# A minibinder on the surface of GreB

The binder covers a loop-rich face of transcription elongation factor GreB from Oxalobacteraceae, where prolines and aliphatic side chains lie among accessible backbone groups. It is a 75-residue minibinder with three helices. All structures and binding effects here are computed predictions, not experimental observations.

Target sequence: MNKAFVKETNDDDVLPLVPEMPVGVRNYITPDGYRHLQQELQQLLDVARPAAMQMDAADTAMASAQEASLREIEQRIHYLQTRVESAEVVDASVHADGDRIFFGASVDYENTAGETHTATIVGLDELDPAQGRISWLSPLAQSLLGAEEGDTVLLQTPAGPEELHVLTVRYPALG

Starting binder: EEEEEEEEEIYYKLYLFFPPFEELKKFLEEELEYFSEEELEERIEELEEWYERQYEYYFEELKEEYRRRRRRRRR

The two are predicted to dock like this:
């Protein structure tokens, strides 16, 4: 415990490197999510990295902070390049008239307390728990995938299994 | 006390919405039949580090969202 943590701490206050993309995990993403990744990548390449390079410091403390910022930017660029390259874009609008839950669905469901919630099943890079965007690999998504409107599914929670009733299944429509 | 209940809700939400590490690890182990045991171990460590950063990021994001909700309720 102490040994691993202490050995990994740097005296130069360098931020930890962002790990590589997980290998072997399918990289499903919605069309909108893919565009957002590409937009962030382009912004980093065209704006953030050049700006960080142009702010060369007048003293040692500023130079160290600038180097750390640039490293973070370059790590993010590398991560996004890898994710864009491996992306499997899934256009769920092909399911617009269906009632079965696949990747990209927005699902309204009711728990045993009678509360209604909405979850949208997306890729790992699109996760947004505050907005109800859940990873397709999450326990909630895994309980819902493959079900249809009107089905009852079983969600495993730390407090035990919980029944969820699928109310509606919606997909993005092309406008 | 209110913060303790809030953190329990955040933890529960992350459990439901965020992929469990063991499922990601299983996929990694199944897809890496061409790697040595040393390479597999290294990749699992990378996955674990990535997982911990993502989990921490989303925990803090939800915590900030709950603070915004409290501010709106107080007016």

Each variant is built on, and compared with, the best design so far, which I call the template. Target residues are labelled as such, and all others belong to the binder.

## The end of helix 1 and its surroundings

Given L16F/F17L/E49D/L62I, the variant is expected to fall short of the starting template in binding. In the template, Leu16 and Phe17 close helix 1, their backbones hydrogen-bonding to target Ser138, Leu140 and Ser135. On helix 3, Glu49 meets target Pro19, and Leu62 covers target Pro129 and Ala130. The variant cannot be placed reliably, so no single substitution takes the blame.

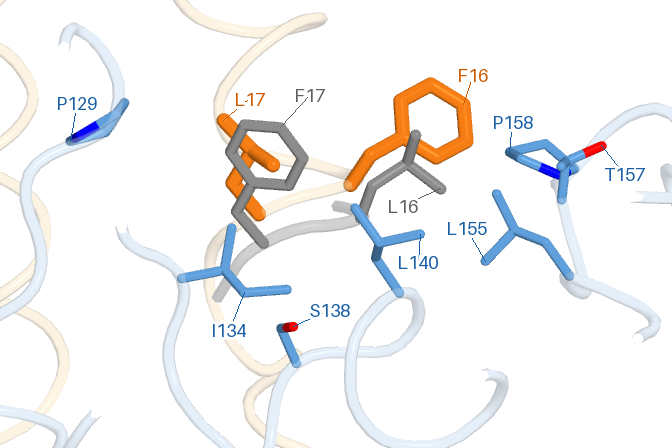
F17L and L16F near target Pro129, Ile134 and Leu155, with old side chains gray, new ones orange and target residues blue. Each close-up shows one of several predicted models, with close polar atoms joined by dashes; some don't hold up in repeat predictions, and the text doesn't count them.

Carrying L14A/P19Y/L32M/W50L, the binder is predicted to bind worse than the template. Its loop residue Pro19 originally rests against target Leu124, Ser135 and Leu137, and Trp50 against target Pro19 and Leu124, while Leu14 and Leu32 contribute little contact. Disturbing that largely nonpolar cluster may be the cost, though the new pose is uncertain.

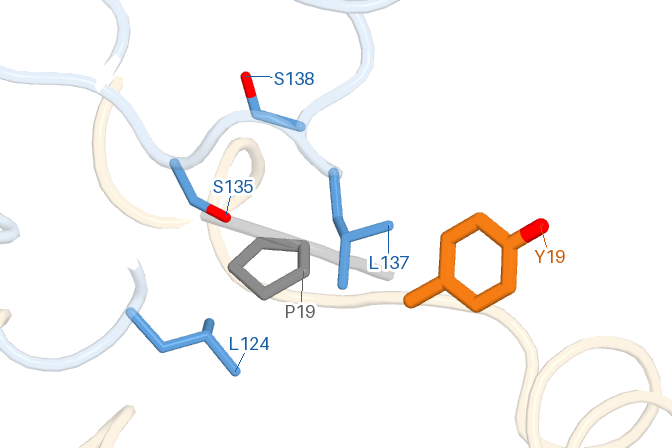
P19Y, laid onto the earlier pose, near target Leu124, Ser135 and Leu137.

For L62K, the predicted binding outlook is likely negative. Leu62 lies over target Pro129 and Ala130, and with lysine no dependable pose emerges. These small nonpolar side chains offer nothing to compensate a charge, which probably explains the preference for leucine.

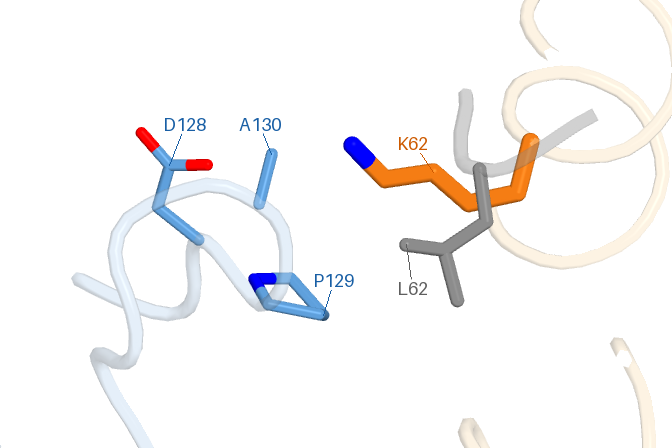
L62K beside target Asp128, Pro129 and Ala130.

What Y15E does to predicted binding is essentially nothing, and the template stays. Tyr15 lies against target Pro139, Thr157 and Pro158 and hydrogen-bonds to the backbone of target Gln156. Glutamate keeps only target Pro158, while Leu16 picks up target Thr157. Despite its contacts, the ring appears dispensable here.

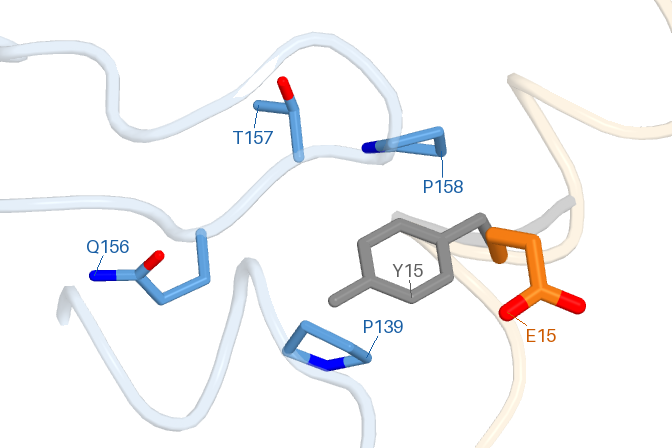
Y15E near target Pro139, Gln156, Thr157 and Pro158.

## The loop and the flanking helices

Given F18L/R43K/E46M/R53E, the variant is expected to far surpass the template in binding, and it becomes the new template. Phe18 rested on target Leu127, which Leu18 only grazes. Glu53 drops the arginine's hydrogen bond to the backbone of target Leu17, Trp50 leaves target Leu124, and neither Lys43 nor Met46 finds a steady partner. The contacts do not explain the gain, and none of the four substitutions can be credited alone.

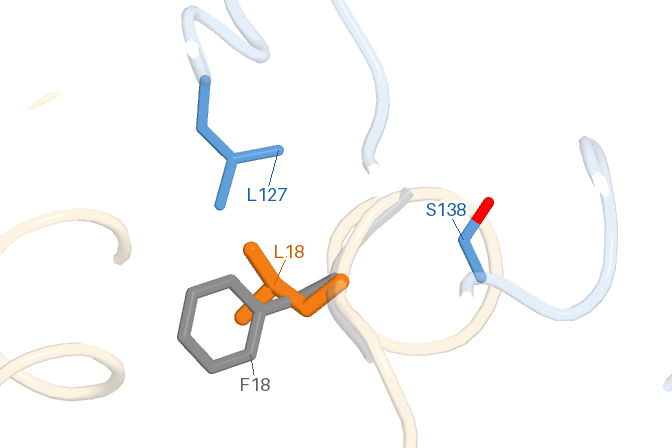
F18L beside target Leu127 and Ser138.

Carrying M46F, the binder is predicted to bind like the template, so methionine stays. Where Met46 had no lasting contact, the ring reaches target Leu17, Val18 and Pro19, and Lys43 gains a salt bridge to target Glu20. Extra contact along this N-terminal stretch evidently need not pay.

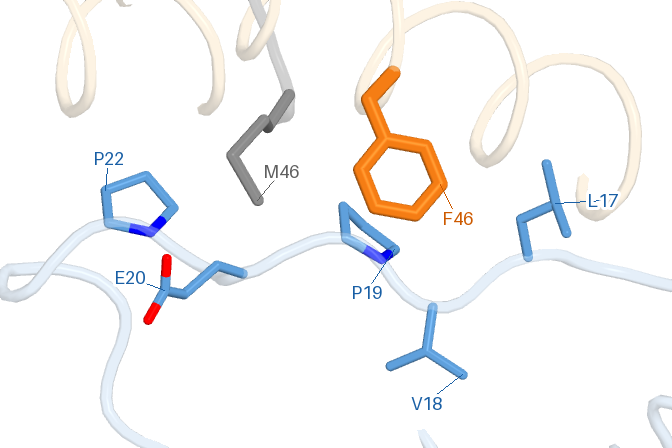
M46F against target Leu17, Val18, Pro19 and Glu20.

For L16Y/P20V/Y57L/Y58V, the computed binding outlook is strongly negative. Tyr57 has no steady partner in the template, but Leu16 touches target Leu155, Pro20 meets target Pro139, and Tyr58 covers target Leu127 and Pro129. Reshaping these sites together may be too disruptive, although without a trustworthy pose that remains an inference.

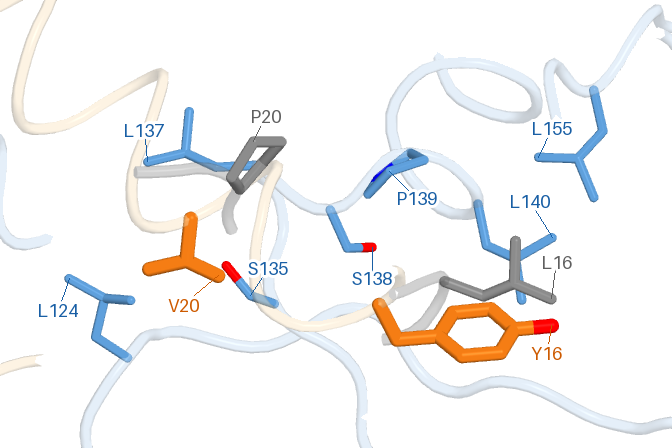
L16Y and P20V, laid onto the earlier pose, near target Pro139, Leu140 and Leu155.

What F27Y/L28M/Y57F/E61V does to modelled binding is reduce it sharply. Tyr27 keeps the ring's contact with target Val25 and adds target Leu137, Met28 newly reaches target Pro22, and Phe57 brushes target Asn2. Val61 even removes a negative charge from beside target Asp128. These changes look harmless or helpful, leaving the loss unexplained.

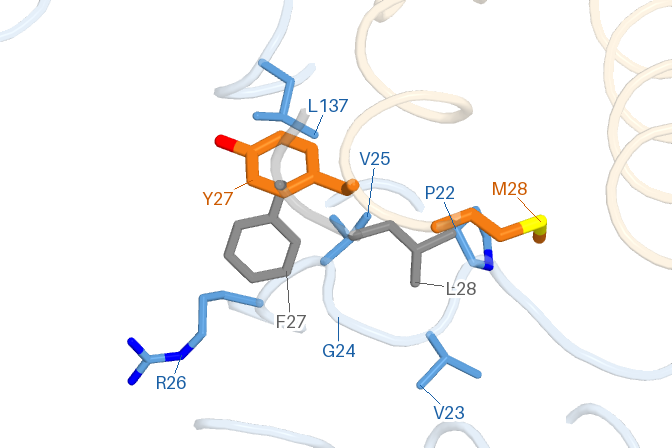
F27Y and L28M near target Pro22, Val25 and Leu137.

## Helices 1 and 3 against the target's loops

Given F17T, the variant is expected to surpass the template in binding by a wide margin, and it is carried forward. Threonine keeps the contacts with target Pro129 and Ile134 and the backbone hydrogen bond to target Ser135, while exchanging target Leu140 for target Leu127. Around it, Lys13 settles on target Pro129 and Tyr15 on target Gln156. Leu16 trades its backbone bond with target Leu140 for packing against that residue, and Glu61 no longer sits close to target Asp128. As this is a lone substitution, the gain belongs to it. My reading is that the smaller side chain lets helix 1 seat more comfortably.

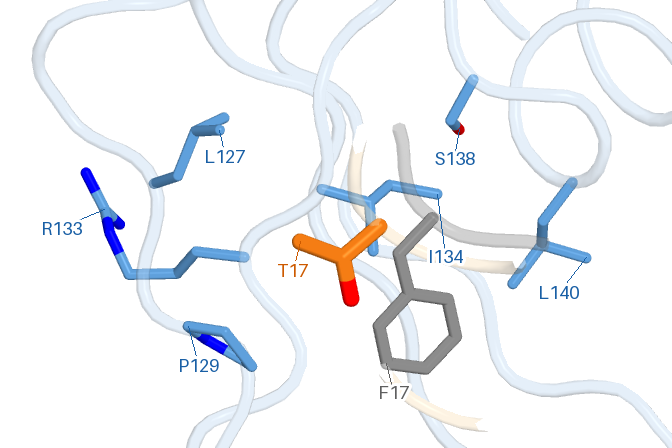
F17T among target Leu127, Pro129, Ile134 and Leu140.

Carrying Y15N/E31M/E49F/R69K, the binder is predicted to bind far worse than this new template. Asn15 merely skims target Pro139. Met31 touches target Pro22 but loses the glutamate's hydrogen bond to the backbone of target Val23, and Phe49 and Lys69 have no steady partners. Lys13 and Thr17 both leave target Pro129. Since Y15E was tolerated earlier, losing the tyrosine may not be the whole story.

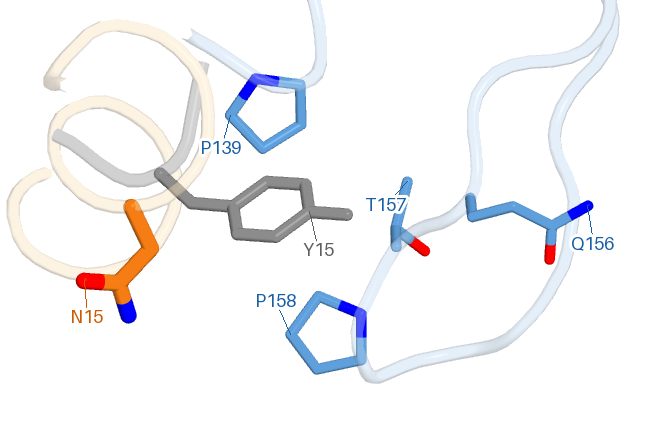
Y15N near target Pro139, Gln156 and Pro158.

For L24I/M46F/E49D/Y57T, the predicted binding outlook is strongly negative. Position 24 moves from target Val25 to target Pro19, Phe46 spreads along the target's N-terminal stretch, and Asp49 stays unengaged. Thr57 loses the tyrosine's hold on target Met1 and Ala4. The pose shifts, parting Lys13 from target Pro129 and Tyr15 from target Gln156, so the peripheral gains may come at the expense of helix 1.

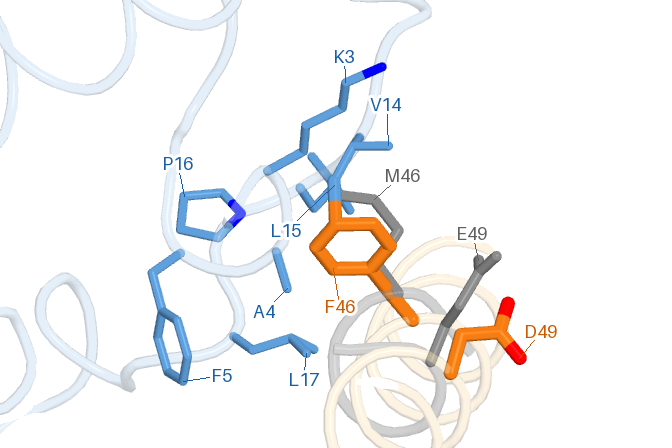
M46F and E49D near target Ala4, Leu15 and Leu17, with the old binder laid onto the new pose.

What K13R does to predicted binding is reduce it. Lysine lies against target Pro129, whereas arginine hydrogen-bonds to that residue's backbone. The packing seems worth more, perhaps because the new bond must compete with water.

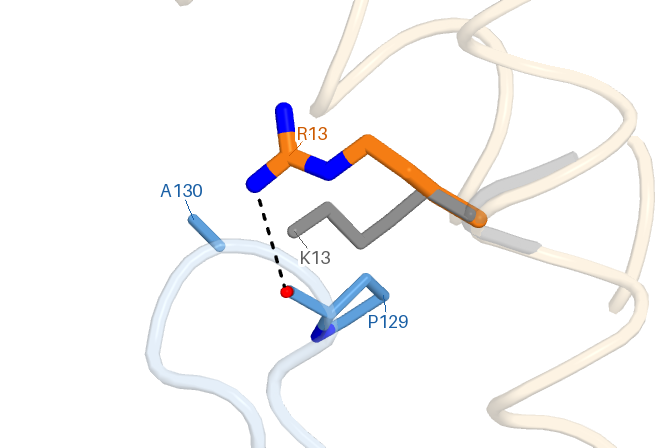
K13R beside target Pro129 and Ala130.

Given E53A, the variant is expected to equal the template in binding, and it is not adopted. Glu53 only grazes target Phe5, and alanine has no lasting contact, so there is apparently little to lose by trimming it.

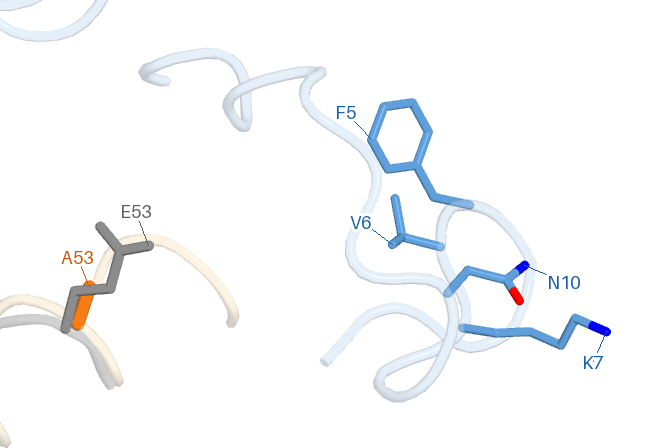
E53A near target Phe5, Val6 and Lys7.

## Helix 2 and the aromatic contacts

Carrying F27M/E31N/Y57K/Y58S, the binder is modelled to bind worse than the template. Phe27 spanned target Pro22, Gly24 and Val25. In a shifted pose, methionine keeps the last of these and reaches target Arg26, Trp136 and Leu137, while the hydrogen bond from position 31 moves to the backbone of target Gly24. Lys57 lets go of the target's N-terminus, and Ser58 loses target Leu127. The new contacts seem not to repay the lost aromatic packing.

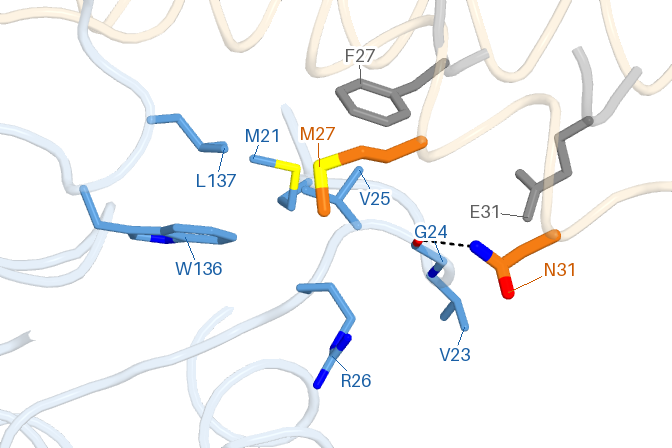
F27M and E31N near target Gly24, Val25, Trp136 and Leu137.

For L16I/L24A/F27L/E53D, the computed binding outlook is strongly negative. Ile16 preserves the leucine's contacts, and Asp53 remains marginal. On helix 2, however, Ala24 and Leu27 both lose target Val25, and elsewhere Tyr15 releases target Gln156. Thinner nonpolar cover from helix 2 is a plausible cause, though it is not tested alone.

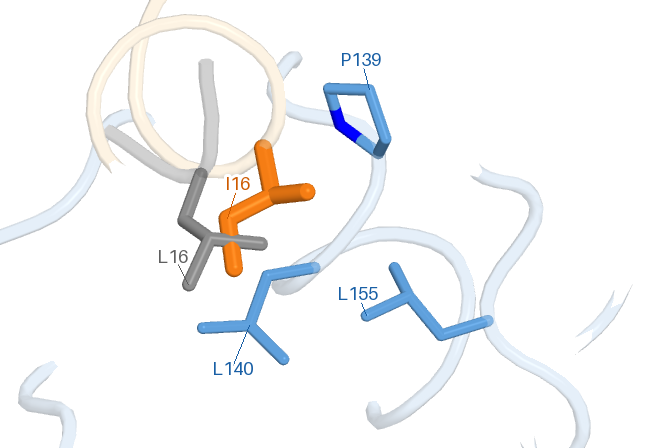
L16I beside target Pro139, Leu140 and Leu155.

What Y58Q does to predicted binding is weaken it. Tyrosine bridges target Leu127 and Pro129, while glutamine keeps only the proline. The pose shifts, and Tyr15, Leu16 and Met46 each lose some packing. Serine here also lost target Leu127, suggesting that a broad ring suits this nonpolar patch and helps orient the binder.

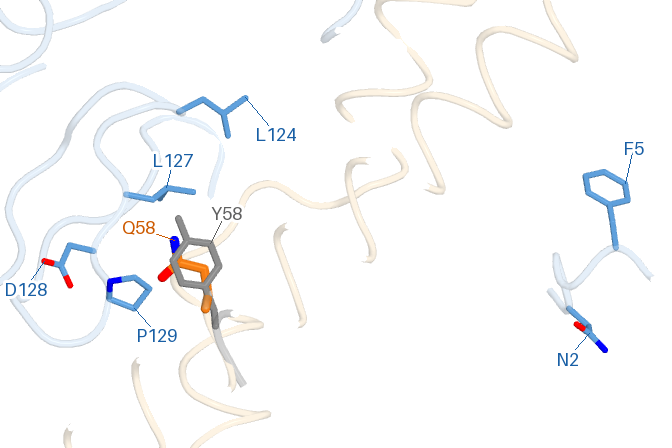
Y58Q near target Leu127, Asp128 and Pro129.

Given Y15W/P19A/F27Y/L62V, the variant is expected to fall far short of the template in binding. Trp15 loses the hydrogen bond to target Gln156, Ala19 no longer reaches target Leu124, and Tyr27 gives up target Pro22, although Val62 keeps the leucine's partners. The binder also shifts, breaking the bond from Tyr12 to target Glu162 and drawing Lys13 and Thr17 off target Pro129. Several modest losses may be adding up.

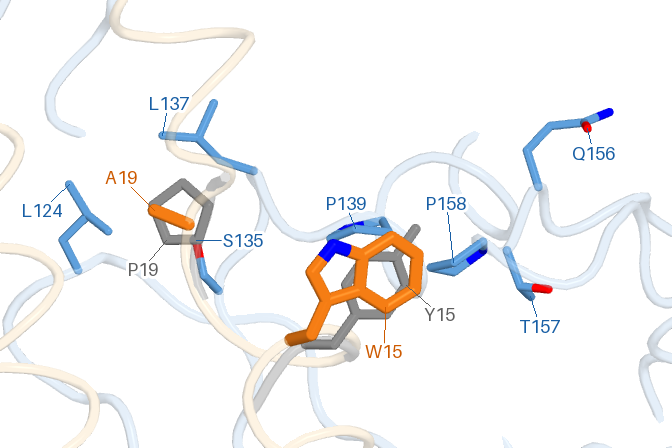
Y15W and P19A near target Leu124, Leu137, Gln156 and Pro158.

Carrying L16P/F27I/E53Y/Y57F, the binder is predicted to bind far worse than the template. Pro16 still makes backbone hydrogen bonds but lacks the leucine's packing against target Leu140 and Leu155. Ile27 leaves target Pro22 and Gly24, and Phe57 loses the bond to target Met1. Tyr53 gains target Phe5, Val18 and Pro19, yet the pose moves and Tyr12 parts from target Glu162. Again, added contact at the edge appears not to offset losses around helix 1.

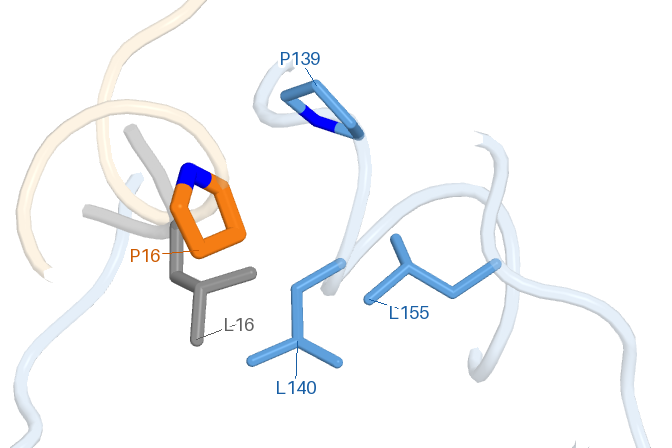
L16P beside target Pro139, Leu140 and Leu155.

## The whole interface

The best design is the starting binder with F17T/F18L/R43K/E46M/R53E. It is predicted to bind far better than the start, and its interface is confidently modelled.

Final binder: EEEEEEEEEIYYKLYLTLPPFEELKKFLEEELEYFSEEELEEKIEMLEEWYEEQYEYYFEELKEEYRRRRRRRRR

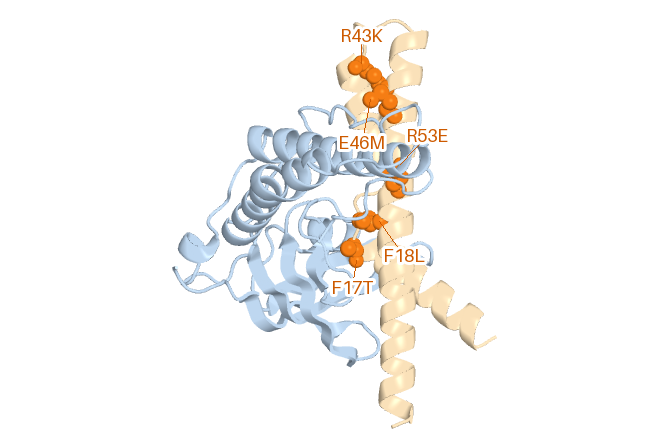
The final complex, with the target pale blue, the binder pale orange and side chains that differ from the start as orange spheres.

The predictions favor a binder that seats the end of helix 1 through backbone hydrogen bonds to target Ser135 and Ser138. The clearest preferences, each from a single substitution, surround target Pro129: compact threonine over phenylalanine at 17, lysine over arginine at 13, aromatic tyrosine over glutamine at 58, and nonpolar leucine over lysine at 62.

Less directly, they favor keeping Leu16 against target Leu140 and Leu155, the loop prolines at 19 and 20, and bulky Trp50 by target Leu124. On helix 2, nonpolar Leu24 and Phe27 cover target Val25, while Glu31 bonds to the neighboring target backbone. Leu18, Lys43, Met46 and Glu53 are supported only as a group, and positions 15, 46 and 53 each tolerate at least one alternative. The predictions argue against putting a positive charge at 62, removing the ring at 58, or chasing contacts along the target's N-terminal stretch while helix 1 loses its seat.